The starting design was an antibody Fv modelled against a PqqD family protein from the Bacillus cereus group, with its heavy chain (HC) and light chain (LC) loops lying across the target's strands. All structures and binding outcomes described here were computed, not measured.

Target sequence: MIIRQNDMVSSTIHDEEVVLLDMSKEIYYGLEGATMLLWNELSDGPVDTIKILEKWKSKYDHSEEEVEHIFSQSLHELTSRDLVVIDT

Starting design: VH: EVQLVQSGAEVKKPGSSVKVSCKASGGTFSSYIISWVRQAPGQGLEWMGGYFPGLGITNYAQKFQGRVTITADESTSTAYMELSSLRSEDTAVYYCAREEFHKHLTKYVRSLYILYWGQGTLVTVSS VL: DIQMTQSPSSLSASVGDRVTITCRASQSIETNVNWYQQKPGKAPKLLIYDASNLQSGVPSRFSGSGSGTDFTLTISSLQPEDFATYYCQQSLTIRVTFGQGTKLEIK

Structure prediction before any mutation:
Amino acid sequence: MIIRQNDMVSSTIHDEEVVLLDMSKEIYYGLEGATMLLWNELSDGPVDTIKILEKWKSKYDHSEEEVEHIFSQSLHELTSRDLVVIDT
Amino acid sequence: EVQLVQSGAEVKKPGSSVKVSCKASGGTFSSYIISWVRQAPGQGLEWMGGYFPGLGITNYAQKFQGRVTITADESTSTAYMELSSLRSEDTAVYYCAREEFHKHLTKYVRSLYILYWGQGTLVTVSS
Amino acid sequence: DIQMTQSPSSLSASVGDRVTITCRASQSIETNVNWYQQKPGKAPKLLIYDASNLQSGVPSRFSGSGSGTDFTLTISSLQPEDFATYYCQQSLTIRVTFGQGTKLEIK
């Protein structure tokens, strides 16, 4: 699936975390760890989740099952808050 | 060490303005949200507004919109709250407070809490 | 704005009692609630963050629970130093709101 950052979200980097402001909901979020990494994968526009997942499987010294779980959890955390949007 | 040191108590007349300072030490000033919270005698906590230097965003509570101005001087790490057109019901202790993202061991999407408060500044409005 | 309705507004209890304070949000805030203790003449002190997490240095007799709209602060065995006013605060939106407070008096 193709995913992208929500256009109504401003971001800035502080002390190894990403701070988000959702301007439509007026909510601040702090991202760290896998959610920060996933957010940053989308900095240059929409990306296919398959490509991100393949990148993570090759980059991290974890089983493919562990990487898939971490990725799926991170994606759910961002999409459930409308911080990341699914384009199809 | 994180400290928020506020300016001293003030006595003001109705119709005047007050400007309270809050000098922050410890950490990077642009990394945190500085909020202003007041408490009238015997009453609860009331958020007035906040400033986030990292995004350049200032927000005010609707009740204070048009009377409160929150500013900062990043070179001195000092935030200011100015309240105009003072009335007797503005008599309160005014706190500055630093909002931070909590450090949750099992969550990577975090929300804010207030860990550090200034000592409070009593503003008395009397005729 | 999200309103936080706290109850009771005051209560009296004896040392050793289990005390429960509740807070209700006007809309779902998930777990985005913090609890503060305030003693007379002092700034508030963070007790519980994100509904259920105990802040460092806070005694284990304090606990928090809830999600959605209904939240609870519990003191399992009340101590004399727990005389204070307690506030909930929603942490979902940038427009911070507090409950009106619960004054806890020790008999």

Numbering is sequential along each chain, not by an antibody scheme, and residues without an HC or LC label belong to the target. HC I33, HC F52, HC F101 and HC L112 gathered around Y28, while HC L55 rested on S11 and T12. In CDR-H3, HC Y108 and HC R110 formed backbone hydrogen bonds with E32 and G30, respectively. LC I94 paired with the backbone of E26, and LC R95 formed a salt bridge with its side chain.

## Mutant 1: HC Y32->R

Introduced into the starting design, HC Y32->R produced no net change in predicted binding. The CDR-H1 tyrosine had only grazed D15, whereas arginine formed a salt bridge with E17. The cost of desolvating both charges may have offset their attraction, and the mutation was not kept.

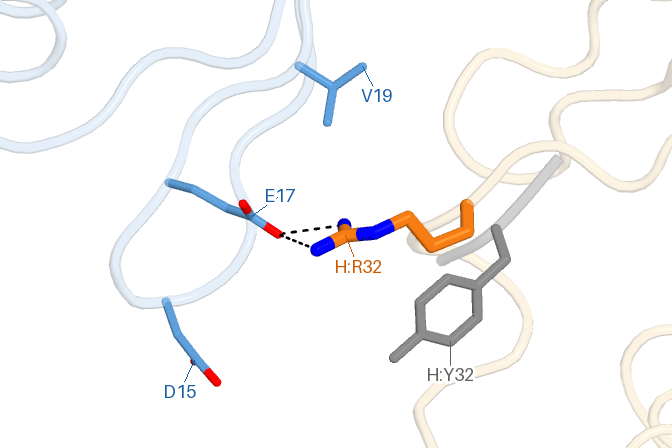
HC Y32->R, with the old side chain in gray, the new one in orange and target residues D15, E17 and V19 in blue. Throughout, dashed lines are the polar contacts of just the one model drawn; the discussion ignores those that don't recur across predictions.

## Mutant 2: HC L55->M/LC I94->R

Here HC L55->M/LC I94->R raised predicted binding. In CDR-H2, the longer, more flexible methionine retained leucine's contacts with S11 and T12 and also reached S10, V19, L20 and L21. In CDR-L3, arginine preserved the backbone bond to E26, exchanged packing on I27 for L21, and took over the E26 salt bridge from LC R95. Either mutation could have supplied the gain, and both were carried forward.

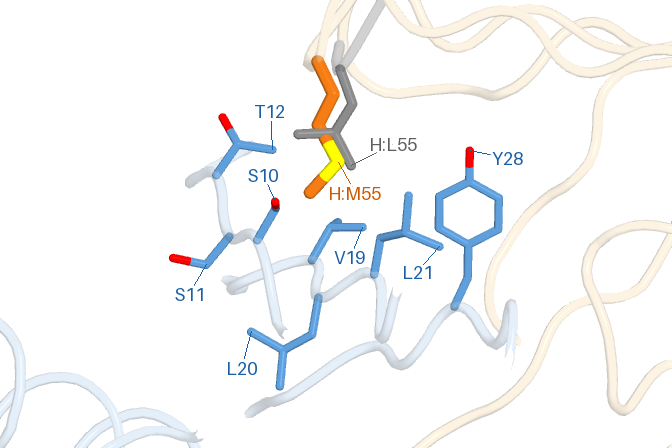
HC L55->M beside S10 to T12 and V19 to L21.

## Mutant 3: HC F52->S

When HC F52->S was introduced into the best design so far, modelled binding declined. The CDR-H2 phenylalanine had spanned T12, H14, V19 and Y28, but serine reached only Y28. It was probably too small to cover this face of the strands, and phenylalanine stayed.

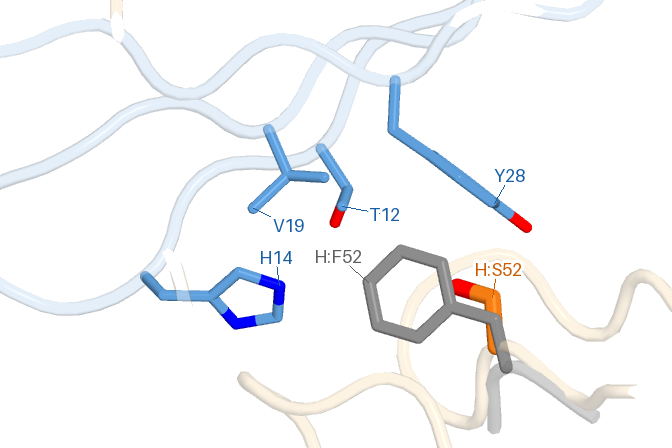
HC F52->S with T12, H14, V19 and Y28.

## Mutant 4: HC N59->L/HC F101->G

The pair HC N59->L/HC F101->G was predicted to underperform the best design so far by a wide margin. HC N59 in CDR-H2 had scarcely met E26, while HC F101 in CDR-H3 had lain against V19, Y28, Y29 and G30. The mutant could not be placed reliably on the target and was discarded. Loss of the ring and a loosened loop are plausible causes, although neither mutation was tested alone.

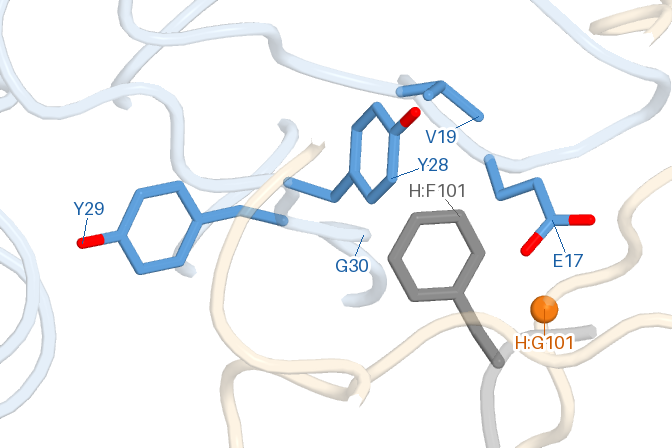
HC F101->G with V19 and Y28 to G30.

## Mutant 5: HC S30->N/LC R94->K

In mutant HC S30->N/LC R94->K, expected binding was diminished. The CDR-H1 asparagine lost the backbone hydrogen bond that serine had made to H14. Lysine still paired with the E26 backbone but lacked the salt bridge and the L21 contact, suggesting that positive charge alone did not reproduce arginine's fit. The two effects could not be separated, and neither mutation was kept.

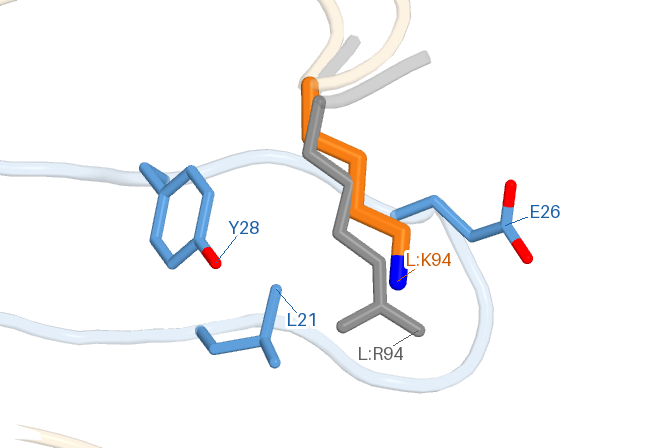
LC R94->K with L21, E26 and Y28.

## Mutant 6: HC Y108->G

Introduced into the best design so far, HC Y108->G produced a loss in computed binding. Glycine maintained the backbone bonds to E32 and T35 but gave up tyrosine's packing against E32, G33 and T35. New hydrogen bonds to E77 and a salt bridge from LC E30 to R81 apparently did not compensate, so tyrosine remained.

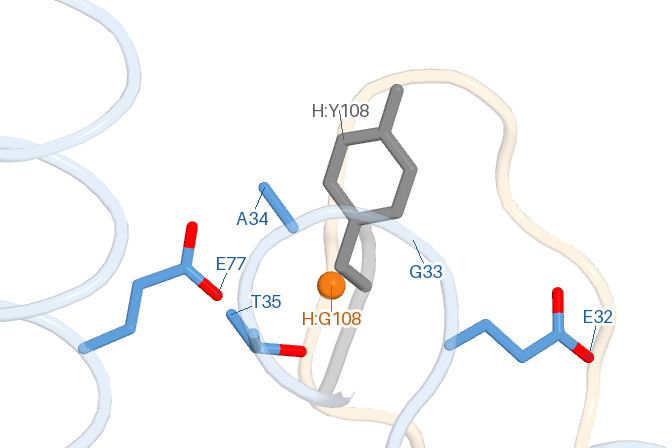
HC Y108->G with E32 to T35 and E77.

## Mutant 7: HC F52->I/HC M55->S

Here HC F52->I/HC M55->S sharply lowered predicted binding. The original CDR-H2 pair had covered S10 to T12, H14, V19 to L21 and Y28. Shrinking both side chains may have removed too much of that cover, but the modelled complex was too uncertain to show the new contacts. The pair was dropped.

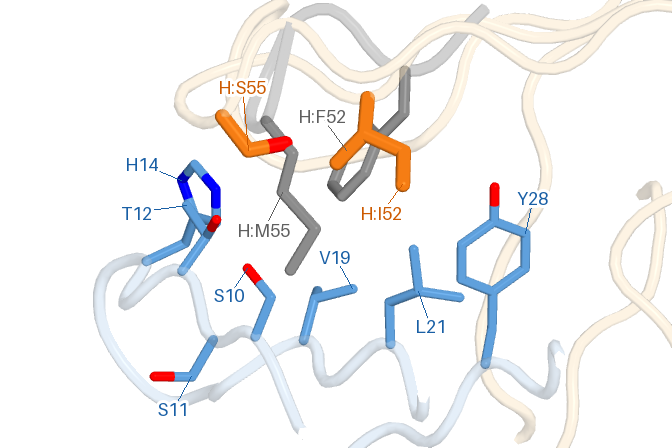
HC F52->I/HC M55->S with S10 to T12, V19, L21 and Y28.

## Mutant 8: HC F52->N/HC M55->Y

When HC F52->N/HC M55->Y was introduced, predicted binding declined. Asparagine contacted only Y28, to which it hydrogen-bonded. Tyrosine bonded to the backbones of S10, V19 and L21 and reached Y28, but lost methionine's packing on V19 and L20. The added polar bonds seemingly did not repay the lost nonpolar contact, and neither mutation was retained.

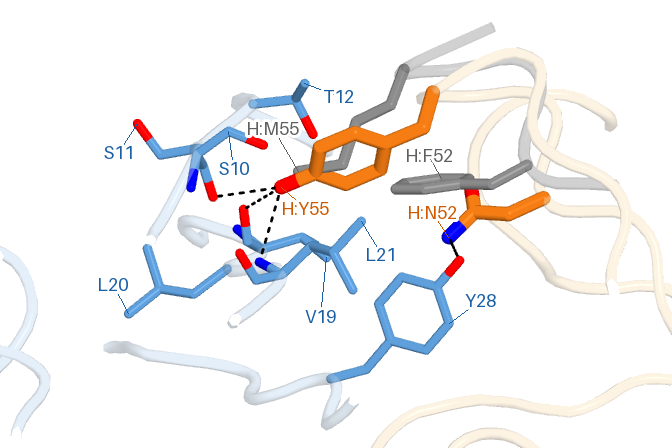
HC F52->N/HC M55->Y with S10 to T12, V19 to L21 and Y28.

## Mutant 9: HC S31->Q/HC L112->V

The pair HC S31->Q/HC L112->V roughly matched the best design so far in modelled binding. Glutamine in CDR-H1 stayed against H14 without serine's hydrogen bond, and the shorter valine in CDR-H3 fell away from Y28. These contacts appeared to matter little, but the mutant offered no advantage and was set aside.

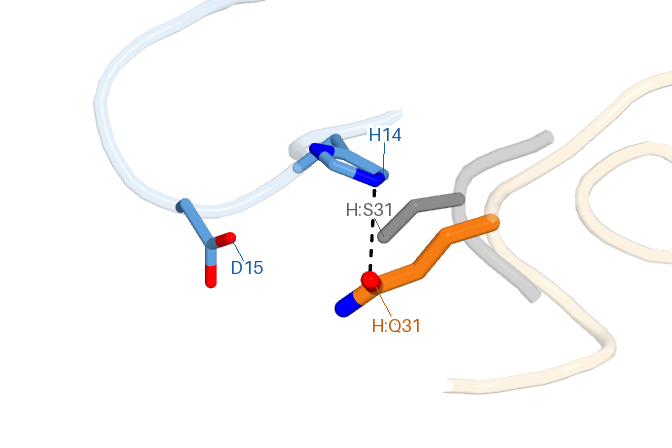
HC S31->Q with H14 and D15.

## Mutant 10: HC R110->L

In mutant HC R110->L, predicted binding was enhanced. Arginine had formed a salt bridge with E32, whereas leucine settled against V19, Y28, Y29 and G30. The loop also changed register: the backbone partner of HC position 110 moved from G30 to Y28, and that of HC Y108 from E32 to G30. Burying leucine on this largely nonpolar patch probably outweighed the lost ion pair. The mutation was carried forward.

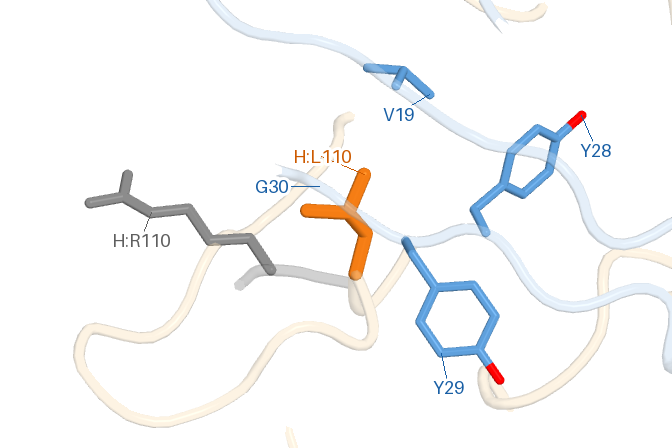
HC R110->L with V19 and Y28 to G30, the old binder superimposed on the new pose.

## Mutant 11: HC Y108->F/LC T93->D

Introduced into the best design so far, HC Y108->F/LC T93->D produced a large loss in predicted binding. Phenylalanine kept the contacts with G30, L31, T35 and R81 but traded E77 for Y29. In CDR-L3, aspartate lay against E26 as threonine had, while its neighbors lost contact with I27 and M23. Repulsion from E26, the missing tyrosine hydroxyl or both may have been responsible, and the pair was rejected.

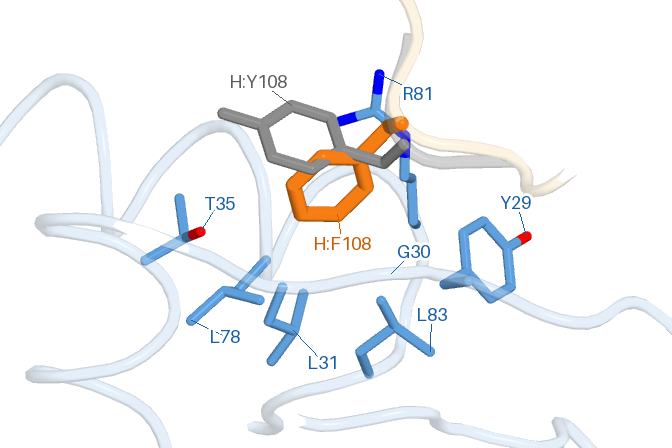
HC Y108->F with Y29, L31, T35 and R81.

## Mutant 12: HC V109->L

Here HC V109->L raised computed binding, and it was carried forward. The CDR-H3 valine had packed against I27 and Y29, yet leucine only brushed I27, Y28 and Y29, and HC F101 lost contact with H14. The contacts did not explain the gain.

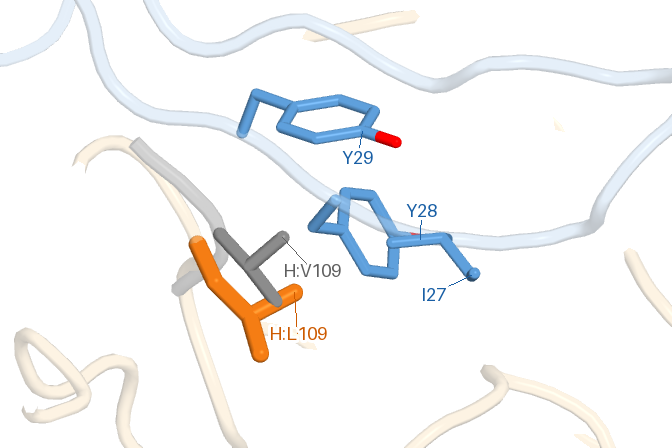
HC V109->L with I27, Y28 and Y29.

## Mutant 13: HC Y108->L

When HC Y108->L was introduced, expected binding declined. Leucine preserved the backbone bond to G30 and the packing on L31, E77 and R81, but met Y29 in place of T35. Tyrosine's longer, flat side chain may have better filled this space between strand and helices, and it was retained.

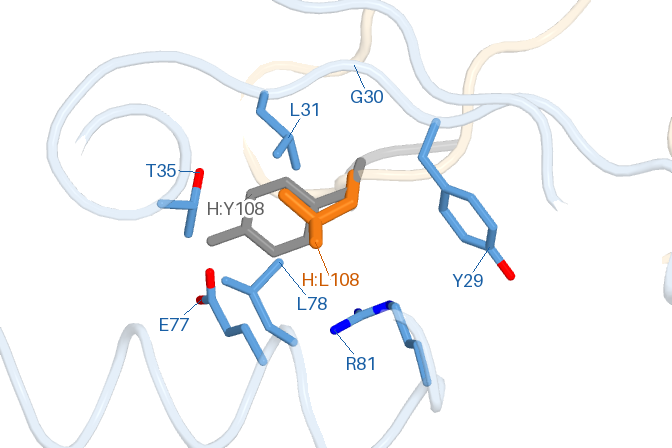
HC Y108->L with Y29, L31, T35, E77 and R81.

## Mutant 14: HC N59->D

HC N59->D was predicted to perform about as well as the best design so far. It turned a marginal contact into a negative charge near E26, and LC R95 lost its packing on that residue. Any repulsion seemed inconsequential at this peripheral position. The mutation was not adopted.

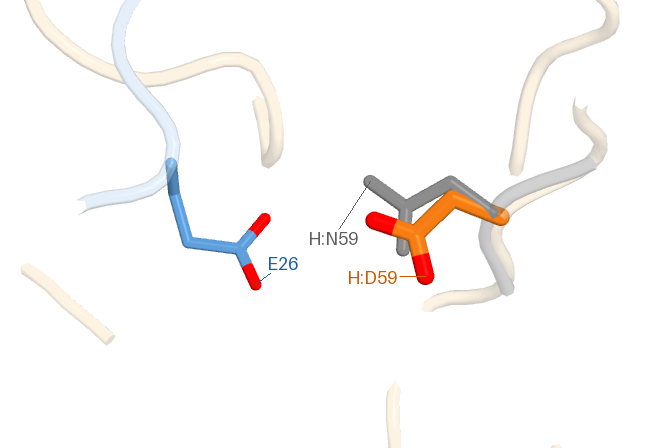
HC N59->D with E26.

## Mutant 15: HC F52->H/LC L92->E

In mutant HC F52->H/LC L92->E, modelled binding was greatly diminished. Histidine held Y28 but lost T12, and the CDR-L3 glutamate only skimmed E26 and I27, where leucine had packed against I27. The E26 salt bridge passed from LC R94 to LC R95. Reduced packing and an acid beside E26 could both have contributed, and neither mutation was kept.

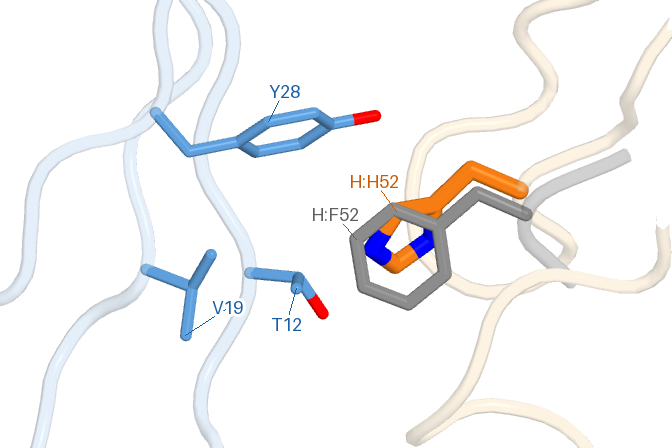
HC F52->H with T12, V19 and Y28.

## Mutant 16: HC G54->F/HC F101->Y

Introduced into the best design so far, HC G54->F/HC F101->Y produced a large loss in predicted binding. The new CDR-H2 phenylalanine kept glycine's backbone bond to T12 and added packing on T12, H14 and V19. However, HC Y101 lay against H14 instead of V19 and Y28. The enlarged residues may have competed for space, and the pair was discarded.

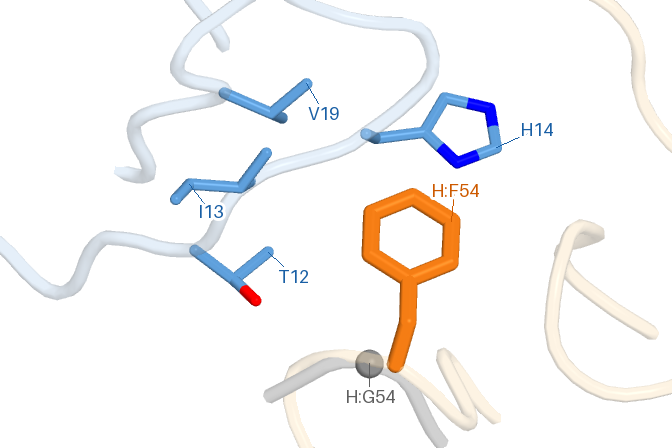
HC G54->F with T12, I13, H14 and V19.

## The resulting design

The best design overall was mutant 12, which carried HC L55->M/HC V109->L/HC R110->L/LC I94->R. It was predicted to bind far better than the starting design, and its interface was modelled with confidence.

Final design: VH: EVQLVQSGAEVKKPGSSVKVSCKASGGTFSSYIISWVRQAPGQGLEWMGGYFPGMGITNYAQKFQGRVTITADESTSTAYMELSSLRSEDTAVYYCAREEFHKHLTKYLLSLYILYWGQGTLVTVSS VL: DIQMTQSPSSLSASVGDRVTITCRASQSIETNVNWYQQKPGKAPKLLIYDASNLQSGVPSRFSGSGSGTDFTLTISSLQPEDFATYYCQQSLTRRVTFGQGTKLEIK

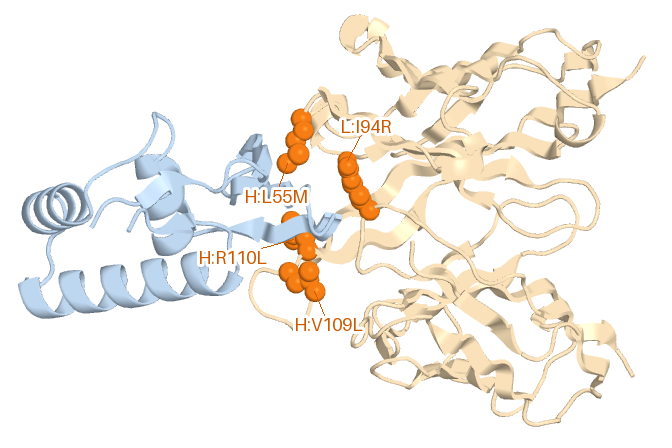
The final complex, with the target in pale blue, the binder in pale orange and side chains that differ from the start as orange spheres.

The predictions favored hydrophobic cover of the strand surface around V19 and Y28, supplied by phenylalanine at HC 52 and leucine at HC 110. Methionine at HC 55 and phenylalanine at HC 101 extended that cover, though their support came only from paired mutations. Tyrosine was preferred at HC 108, against L31 and the helices, as was leucine at HC 109, for reasons that remained unclear. Backbone bonds to E26, Y28 and G30 aligned the loops, and the favored design met the target's acids with basic residues, LC R94 at E26 and the untested HC K103 at E17 and E32.

The predictions disfavored small or polar replacements at HC 52 and loss of the ring at HC 108. Paired mutants also argued, less directly, against acids at LC 92 or LC 93 and against enlarging HC 54 and HC 101 together. Extra hydrogen bonds or salt bridges were generally a poor exchange for close nonpolar packing.